Biochemist: The target is Immunity protein 26 from Streptomyces: MLRKYGNGDVFSIPVTDEKKSIAQVVEKLRGNVLLAVFSELLDVDDSRDVESFELDQPIFLLETMDLRIKDGIWSALGNREVSRNIVPPEYKVWVEPPGEYRIQDIRGNVGVAISAQRASEMKLQKSFSPAVVEAALRGFHGFGPWRPAFDELTF

The starting design is an 83-residue minibinder: QENEKEFKEFVKLLKEVIEEFKKQGGEFDVDKFSPEFKKKVDRFFVLFDKGAENDEFMGFPQEEAFIIFPLHDAHLEMLKREQ

Backbone model:
Amino acid sequence: MLRKYGNGDVFSIPVTDEKKSIAQVVEKLRGNVLLAVFSELLDVDDSRDVESFELDQPIFLLETMDLRIKDGIWSALGNREVSRNIVPPEYKVWVEPPGEYRIQDIRGNVGVAISAQRASEMKLQKSFSPAVVEAALRGFHGFGPWRPAFDELTF
Amino acid sequence: QENEKEFKEFVKLLKEVIEEFKKQGGEFDVDKFSPEFKKKVDRFFVLFDKGAENDEFMGFPQEEAFIIFPLHDAHLEMLKREQ
Repeated sequence: MLRKYGNGDVFSIPVTDEKKSIAQVVEKLRGNVLLAVFSELLDVDDSRDVESFELDQPIFLLETMDLRIKDGIWSALGNREVSRNIVPPEYKVWVEPPGEYRIQDIRGNVGVAISAQRASEMKLQKSFSPAVVEAALRGFHGFGPWRPAFDELTF
Repeated sequence: QENEKEFKEFVKLLKEVIEEFKKQGGEFDVDKFSPEFKKKVDRFFVLFDKGAENDEFMGFPQEEAFIIFPLHDAHLEMLKREQ
């Protein structure tokens, strides 16, 4: 019932009843993943091999919950080495004491303090539902609206 | 509006989920769920998926996400048992 997965695993993601796209687990985390999402738009019955896809230039890079991987709604296609072009994001985190922003990596490790100006340009760490990924794919491909919050999925 | 009502319902359910997580000592055990709580978990995930259509619900801070992860595992187990 609960499907297992790991780094580099490639999944199909339903976009509409007739279309799907693809994504790759960049890094398995604690119940969530860093996910790279690609621009491919495929008919749902497409059976192309995982080697045929271009996995160097994602349109989204985000942390998402592994819910639809585990329940199989996002179907496994195979494994590919994660492209060196895909760089994990850095976030800001508010730390008290002393009351300052610091760098935070995708694993929650807290680093050095950062200036207020740098912090204003950085995102807080969030994890998005898989439904948001699907909705953003619809918006990207013109099947639904692009909502301002979807900008957070882009890099 | 309907989205605003569902958002308030979701926030209430999220608070109840967080309280149950604390009550169970930082985990979820399906055997300890009351029938009432099981209904709330079902409803929670309906609204959770609908949140993709509500600009107020786009992402979760890690503290909440770390509770939702095990809740979803428990929900899948609930569904498996109910067939």

How does it sit on the target?

Structural biologist: It uses its second and third helices and the loop between them. Binder F48, F60 and I68 gather around target M65, while binder D49 and D73 form salt bridges with target R68 and K70, respectively. All the structures and outcomes here are computed predictions, untested by experiment.

Biochemist: Call the best design so far the parent sequence. Binder Q1 has no steady target contact. Explain what the swap Q1M does to binding.

Structural biologist: It is predicted to impair binding severely. No reliable pose emerges, and the contacts don't explain why.

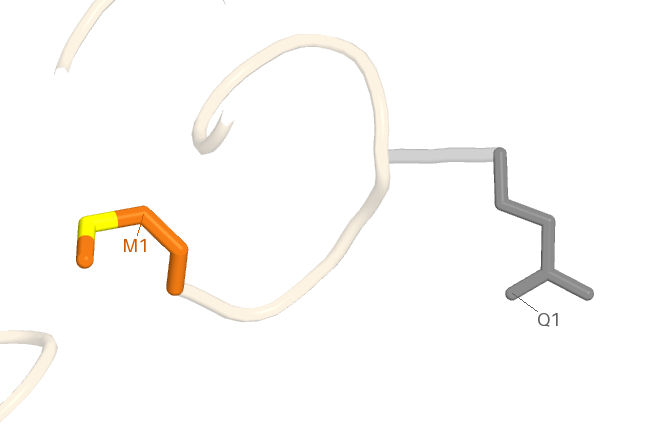
Q1M laid onto the earlier pose, with the old side chain gray and the new one orange; target residues, blue in close-ups, are too distant to appear. Throughout, dashed lines are the polar contacts of just the one model drawn; the text counts only contacts that most of the models share.

Biochemist: Binder F48, in helix 2, rests against target M65, L67 and S129. True or false: F48Y would outperform the parent sequence.

Structural biologist: False, it is predicted to underperform badly, with no dependable placement. Tyrosine's extra hydroxyl may be hard to accommodate in this largely nonpolar spot.

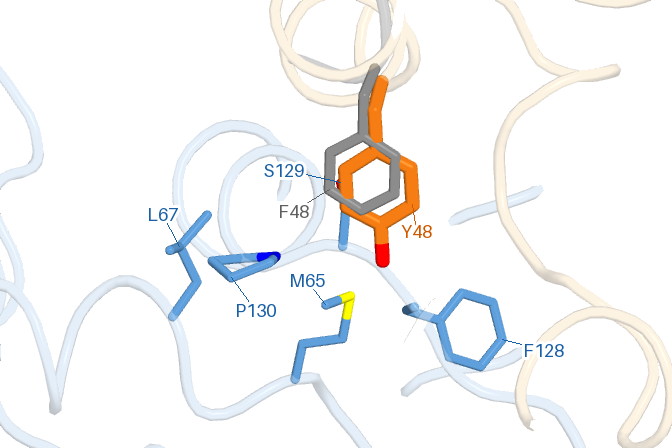
F48Y beside target M65, L67 and S129.

Biochemist: Binder D49 pairs with target R68, and in helix 3, Q62 touches target Q125 and I68 touches target M65. Classify the design with D49M, Q62R and I68Y as affinity-enhancing, affinity-reducing or neutral.

Structural biologist: Strongly affinity-reducing in the prediction, and the pose is uncertain. Methionine cannot keep the salt bridge, but either of the other swaps could also contribute.

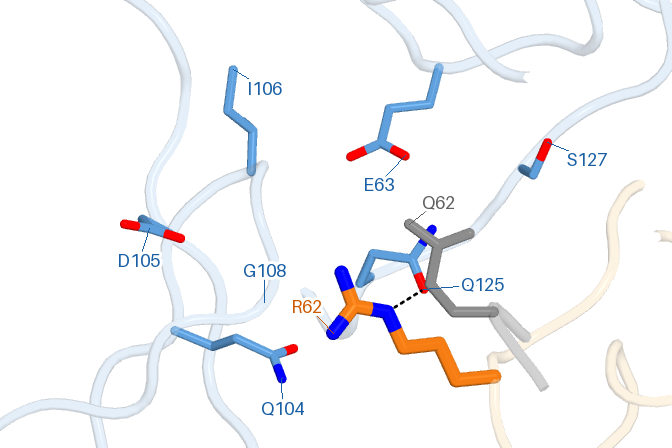
Q62R with target E63, Q125 and S127 among its neighbours.

Biochemist: Binder A52, in helix 2, meets target A131 and V132. In helix 3, H72 meets target L67, and L76 meets target L2. Are A52D, H72Y and L76I together a gain or a loss?

Structural biologist: Seemingly a large loss of predicted binding, with no convincing pose. Pressing a charged aspartate against nonpolar side chains is a plausible cause, though that swap isn't isolated.

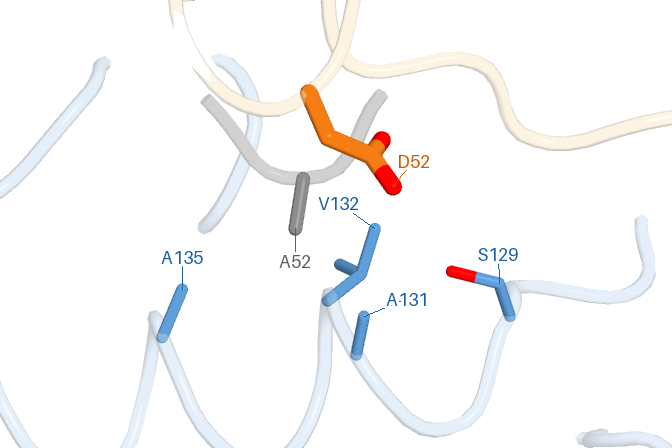
A52D beside target S129, A131, V132 and A135.

Biochemist: Binder F69, in helix 3, lies against target R30, G31, N32 and M65. Does F69A make a better or a worse binder?

Structural biologist: A far better binder, as modelled, and it becomes the parent sequence. A69 touches only target G31, but contacts appear elsewhere: binder Q62 hydrogen-bonds to target N32, binder A65 meets target M65, and binder H72 reaches target D71. The bulky ring probably keeps the helix from settling.

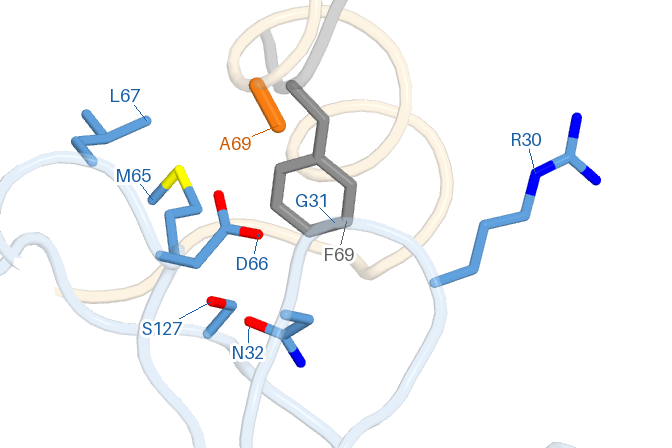
F69A with target R30, G31, N32 and M65.

Biochemist: Back to binder F48, against target M65, L67 and S129. Characterise the binding outcome of F48L.

Structural biologist: Improved predicted binding, so L48 joins A69 in the parent sequence. Leucine retains only the contact with target S129. Given the tyrosine result, I infer that a smaller nonpolar side chain fits more comfortably here.

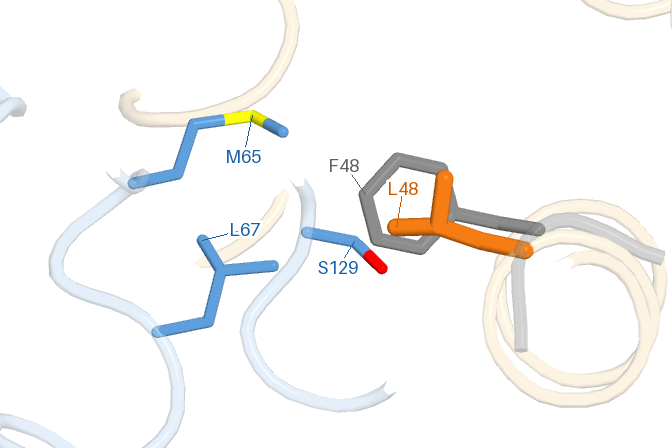
F48L beside target M65, L67 and S129.

Biochemist: Binder loop residue M58 nestles among target F128, V132, R147, A149 and F150. Binder A65 touches target M65, and A69 touches target G31. What do M58S, A65I and A69K do to binding?

Structural biologist: They are predicted to impair it greatly. S58 only grazes the target, I65 adds target S127, and K69 reaches target D66 but sits near the positive target K70. Binder H72, D73 and L76 also lose contacts. Lost methionine packing and charge repulsion may both matter.

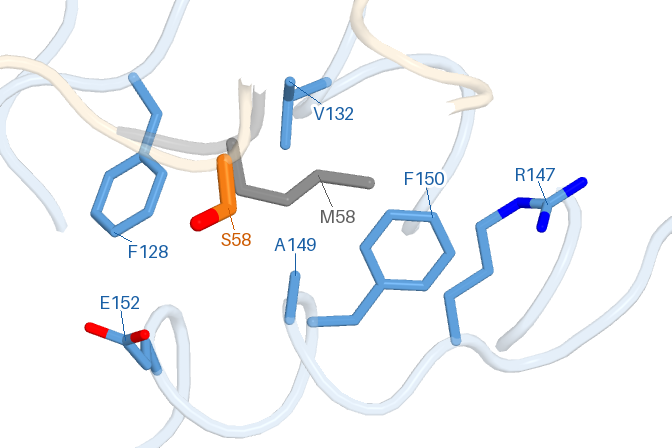
M58S among target F128, V132, R147, A149 and F150.

Biochemist: Binder E53, in helix 2, forms salt bridges with target R138 and R147. In helix 3, A69 touches target G31 and L71 has no steady partner. True or false: E53Y, A69R and L71V together would outperform the parent sequence.

Structural biologist: False, the design is expected to fall far short. Y53 trades its salt bridges for contact with target V132. R69 pairs with target D66 but approaches target K70, and V71 stays out of the interface. Binder A52 loses its packing too. Poorer charge matching is a likely contributor.

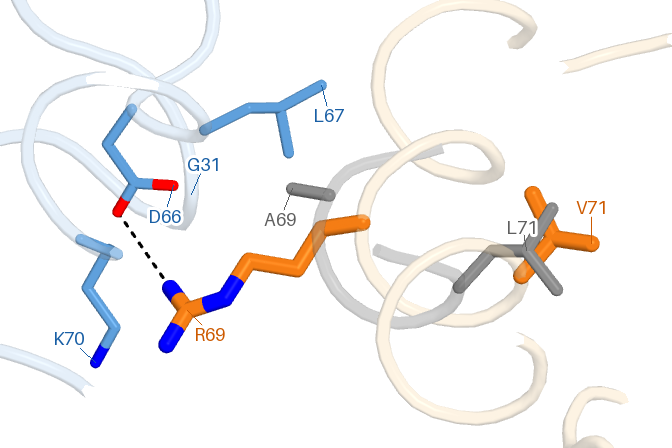
A69R and L71V with target G31, D66, L67 and K70.

Biochemist: Take binder E53 alone, bridging target R138 and R147. How would you classify E53D?

Structural biologist: Neutral for predicted affinity, so E53 stays. D53 has a backbone hydrogen bond to target R147 but neither salt bridge, which suggests those bridges aren't essential.

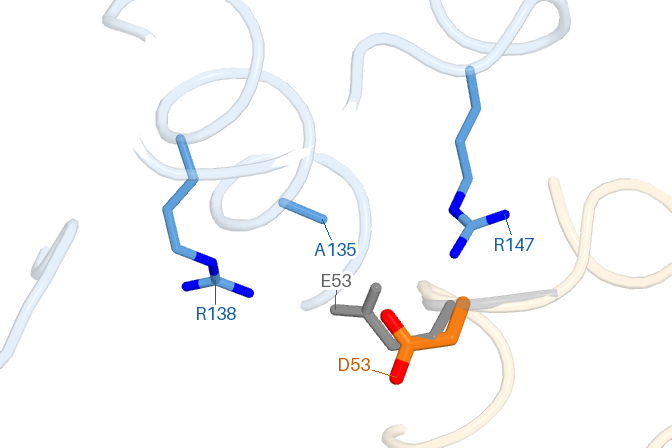
E53D beside target A135, R138 and R147.

Biochemist: Binder V11, in helix 1, makes no lasting target contact. Is V11I a gain or a loss?

Structural biologist: Seemingly neither; the prediction is a wash. I11 also stays clear of the target, and this conservative swap isn't kept.

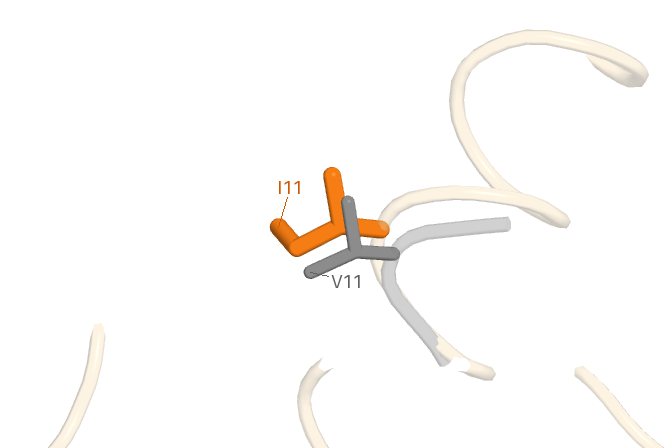
V11I, with no target residue near enough to draw.

Biochemist: Binder Q62 now hydrogen-bonds to target E63 and leans on target Q125. Does Q62L give a better or a worse binder?

Structural biologist: Neither; modelled binding stays comparable, and Q62 remains. Leucine keeps the Q125 contact without the hydrogen bond, while binder D55 picks up target A149. That bond appears dispensable.

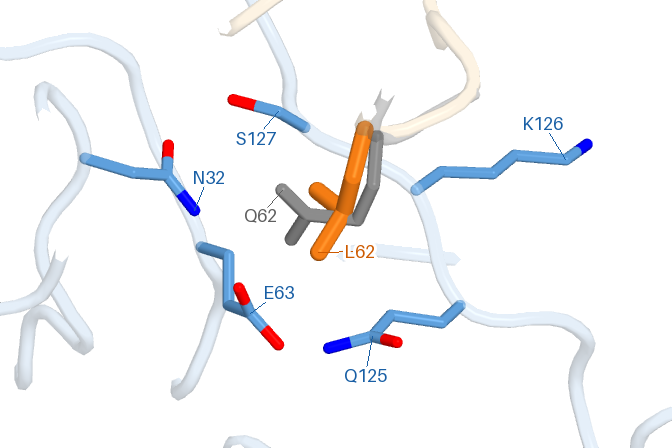
Q62L with target E63, Q125 and S127.

Biochemist: Binder D49 pairs with target R68, A65 touches target M65, and H72 touches target L67 and D71. Characterise the outcome of D49W, A65F and H72V.

Structural biologist: Severely impaired binding, by prediction. W49 spreads over target L67, R68, P130 and A131 without the salt bridge. F65 meets target N32 and S127 instead of M65, and V72 keeps only target L67. Binder Q62 also loses its contacts. The large rings may crowd the interface, but the swaps can't be judged separately.

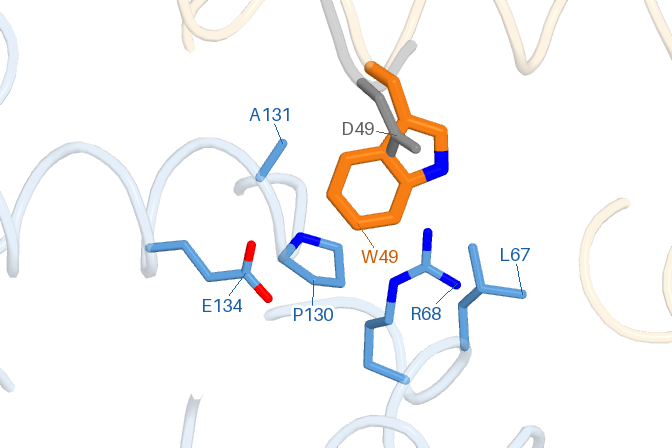
D49W beside target L67, R68, P130 and A131.

Biochemist: Binder G59, in the loop, just brushes target K126, S127 and F128. Explain what G59K does to binding.

Structural biologist: It impairs predicted binding. Lysine contacts target K126 and F128 and forms a salt bridge with target E152. Next door, binder M58 gains a backbone hydrogen bond with target S129 but loses target A149. The contacts don't readily explain the decline; perhaps the loop needs glycine's backbone freedom.

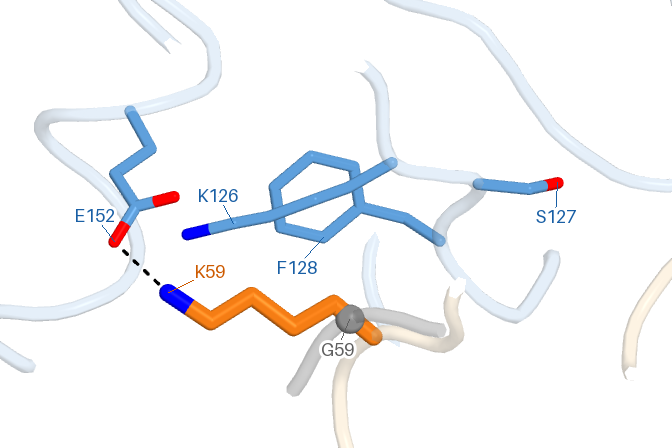
G59K with target K126, S127, F128 and E152.

Biochemist: Binder E53 bridges target R138 and R147, I68 rests on target M65, and A69 on target G31. True or false: E53Y, I68F and A69L would beat the parent sequence.

Structural biologist: False, computed binding is far worse. There is no trustworthy pose to inspect. Both designs containing E53Y fare badly, which makes it a suspect, although neither isolates it.

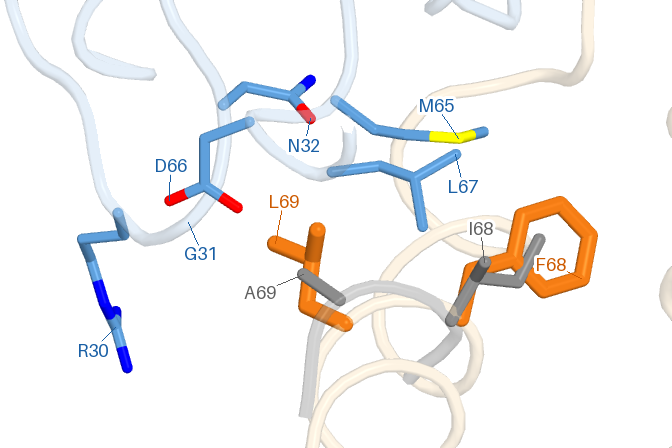
A69L and I68F near target R30, G31, N32 and M65.

Biochemist: Binder E2, near the chain's start, and F7, in helix 1, have no steady target contacts, while A69 touches target G31. Classify the design with E2L, F7K and A69I.

Structural biologist: Affinity-enhancing, as predicted, and all three swaps enter the parent sequence. Binder L2 and K7 stay off the target, while I69 contacts target G31, N32 and M65. Binder D55 gains target A149, M58 makes a backbone hydrogen bond with target S129, and Q62 hydrogen-bonds to target S127. Isoleucine plausibly fills the space without phenylalanine's crowding, but the other two swaps may share the credit.

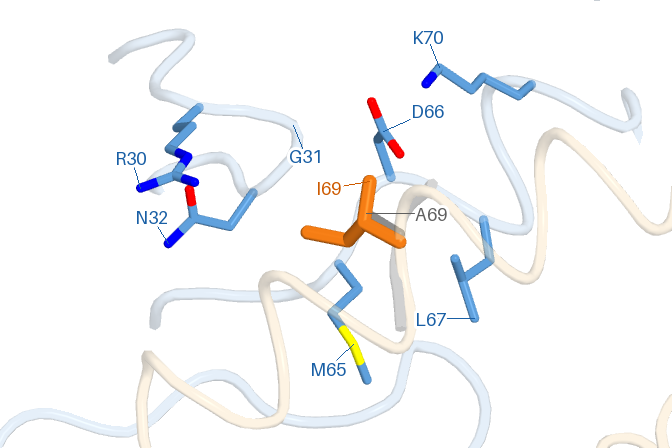
A69I beside target G31, N32 and M65.

Biochemist: Binder D73, in helix 3, touches target L2 and pairs with target K70. Is D73E a gain or a loss?

Structural biologist: Seemingly a large loss in modelled binding. The pose shifts, and E73 pairs with target R68, which binder D49 gives up. Binder F66 and I69 find new contacts, but L48 loses target S129 and A52 loses target A131. The longer side chain may favor a competing salt bridge that pulls helix 2 out of place.

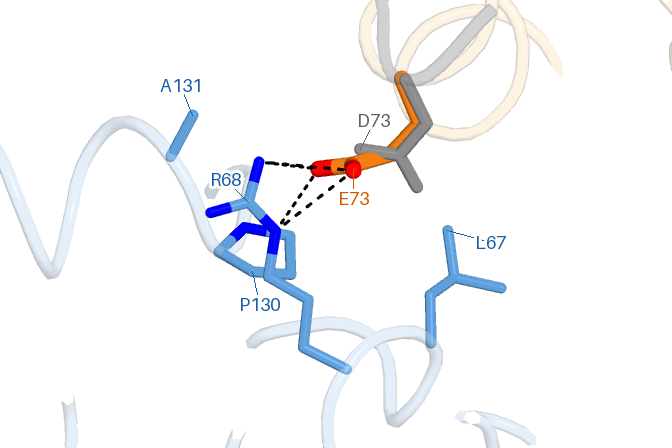
D73E near target L67, R68, P130 and A131, with the old binder laid onto the new pose.

Biochemist: Binder Q1 now grazes target R147, loop residue D55 touches target A149, and P70, in helix 3, has no steady partner. Do Q1M, D55E and P70N make a better or a worse binder?

Structural biologist: Neither; predicted binding is comparable, and the parent sequence stands. M1 lies against target R147, E55 keeps target A149, and N70 has no lasting contact. Binder D49 gains target A131, while Q62 loses its bond to target S127 and F66 loses target R30. The earlier harm from Q1M apparently depends on the surrounding sequence.

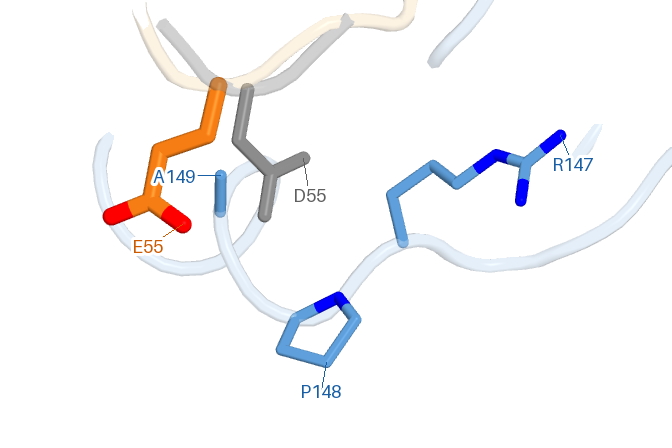
D55E, from the three-swap design, beside target R147, P148 and A149.

Biochemist: With binder D55 against target A149, characterise the outcome of D55E alone.

Structural biologist: Essentially unchanged binding in the prediction, so D55 stays. E55 holds the same contact, though binder Q62 again loses its bond to target S127. Either acid seems to fit here.

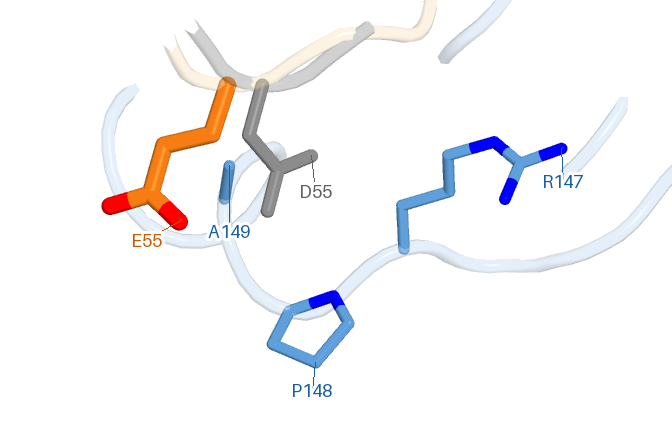
D55E alone, beside target R147, P148 and A149.

Biochemist: Which design comes out best overall?

Structural biologist: The one carrying E2L, F7K, F48L and F69I relative to the start. It is predicted to bind far better than the starting design, with a confidently modelled interface.

Its sequence is: QLNEKEKKEFVKLLKEVIEEFKKQGGEFDVDKFSPEFKKKVDRFFVLLDKGAENDEFMGFPQEEAFIIIPLHDAHLEMLKREQ

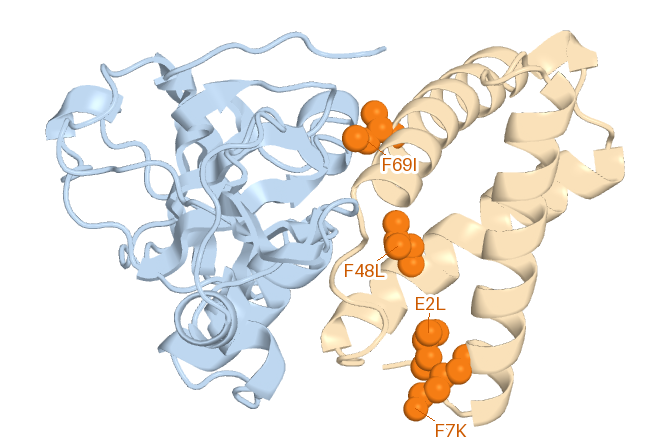
The whole final complex, with the target pale blue, the binder pale orange and side chains that differ from the start as orange spheres.

Biochemist: What does this target want from a binder?

Structural biologist: The predictions favor nonpolar packing of the right size around target M65, supplied by binder F60, A65, I68 and I69. At binder position 69, alanine does far better than phenylalanine, and isoleucine features in the best design, alongside two other swaps. At nearby position 48, leucine is preferred to an aromatic ring.

The favored binder loop sets M58 against target F128, V132 and F150, keeps glycine at 59, and makes backbone hydrogen bonds with target S127 and S129. On the binder's helices, small A52 fits against target A131 and V132, while H72 and L76 lie along the target's L67 to D71 stretch. Binder acids face the target's positive charges: D49 with target R68, E53 with target R138 and R147, and D73 with target K70. Either acid serves at 53 or 55, but position 73 favors the shorter aspartate.

The predictions argue against tyrosine at binder position 48, phenylalanine at 69, lysine at 59 and glutamate at 73. More tentatively, since the evidence comes from combined swaps, they discourage shrinking M58, putting a charge at 52 or a positive one at 69, enlarging 65 or 68, and replacing the acids at 49 and 53 with bulky neutral residues.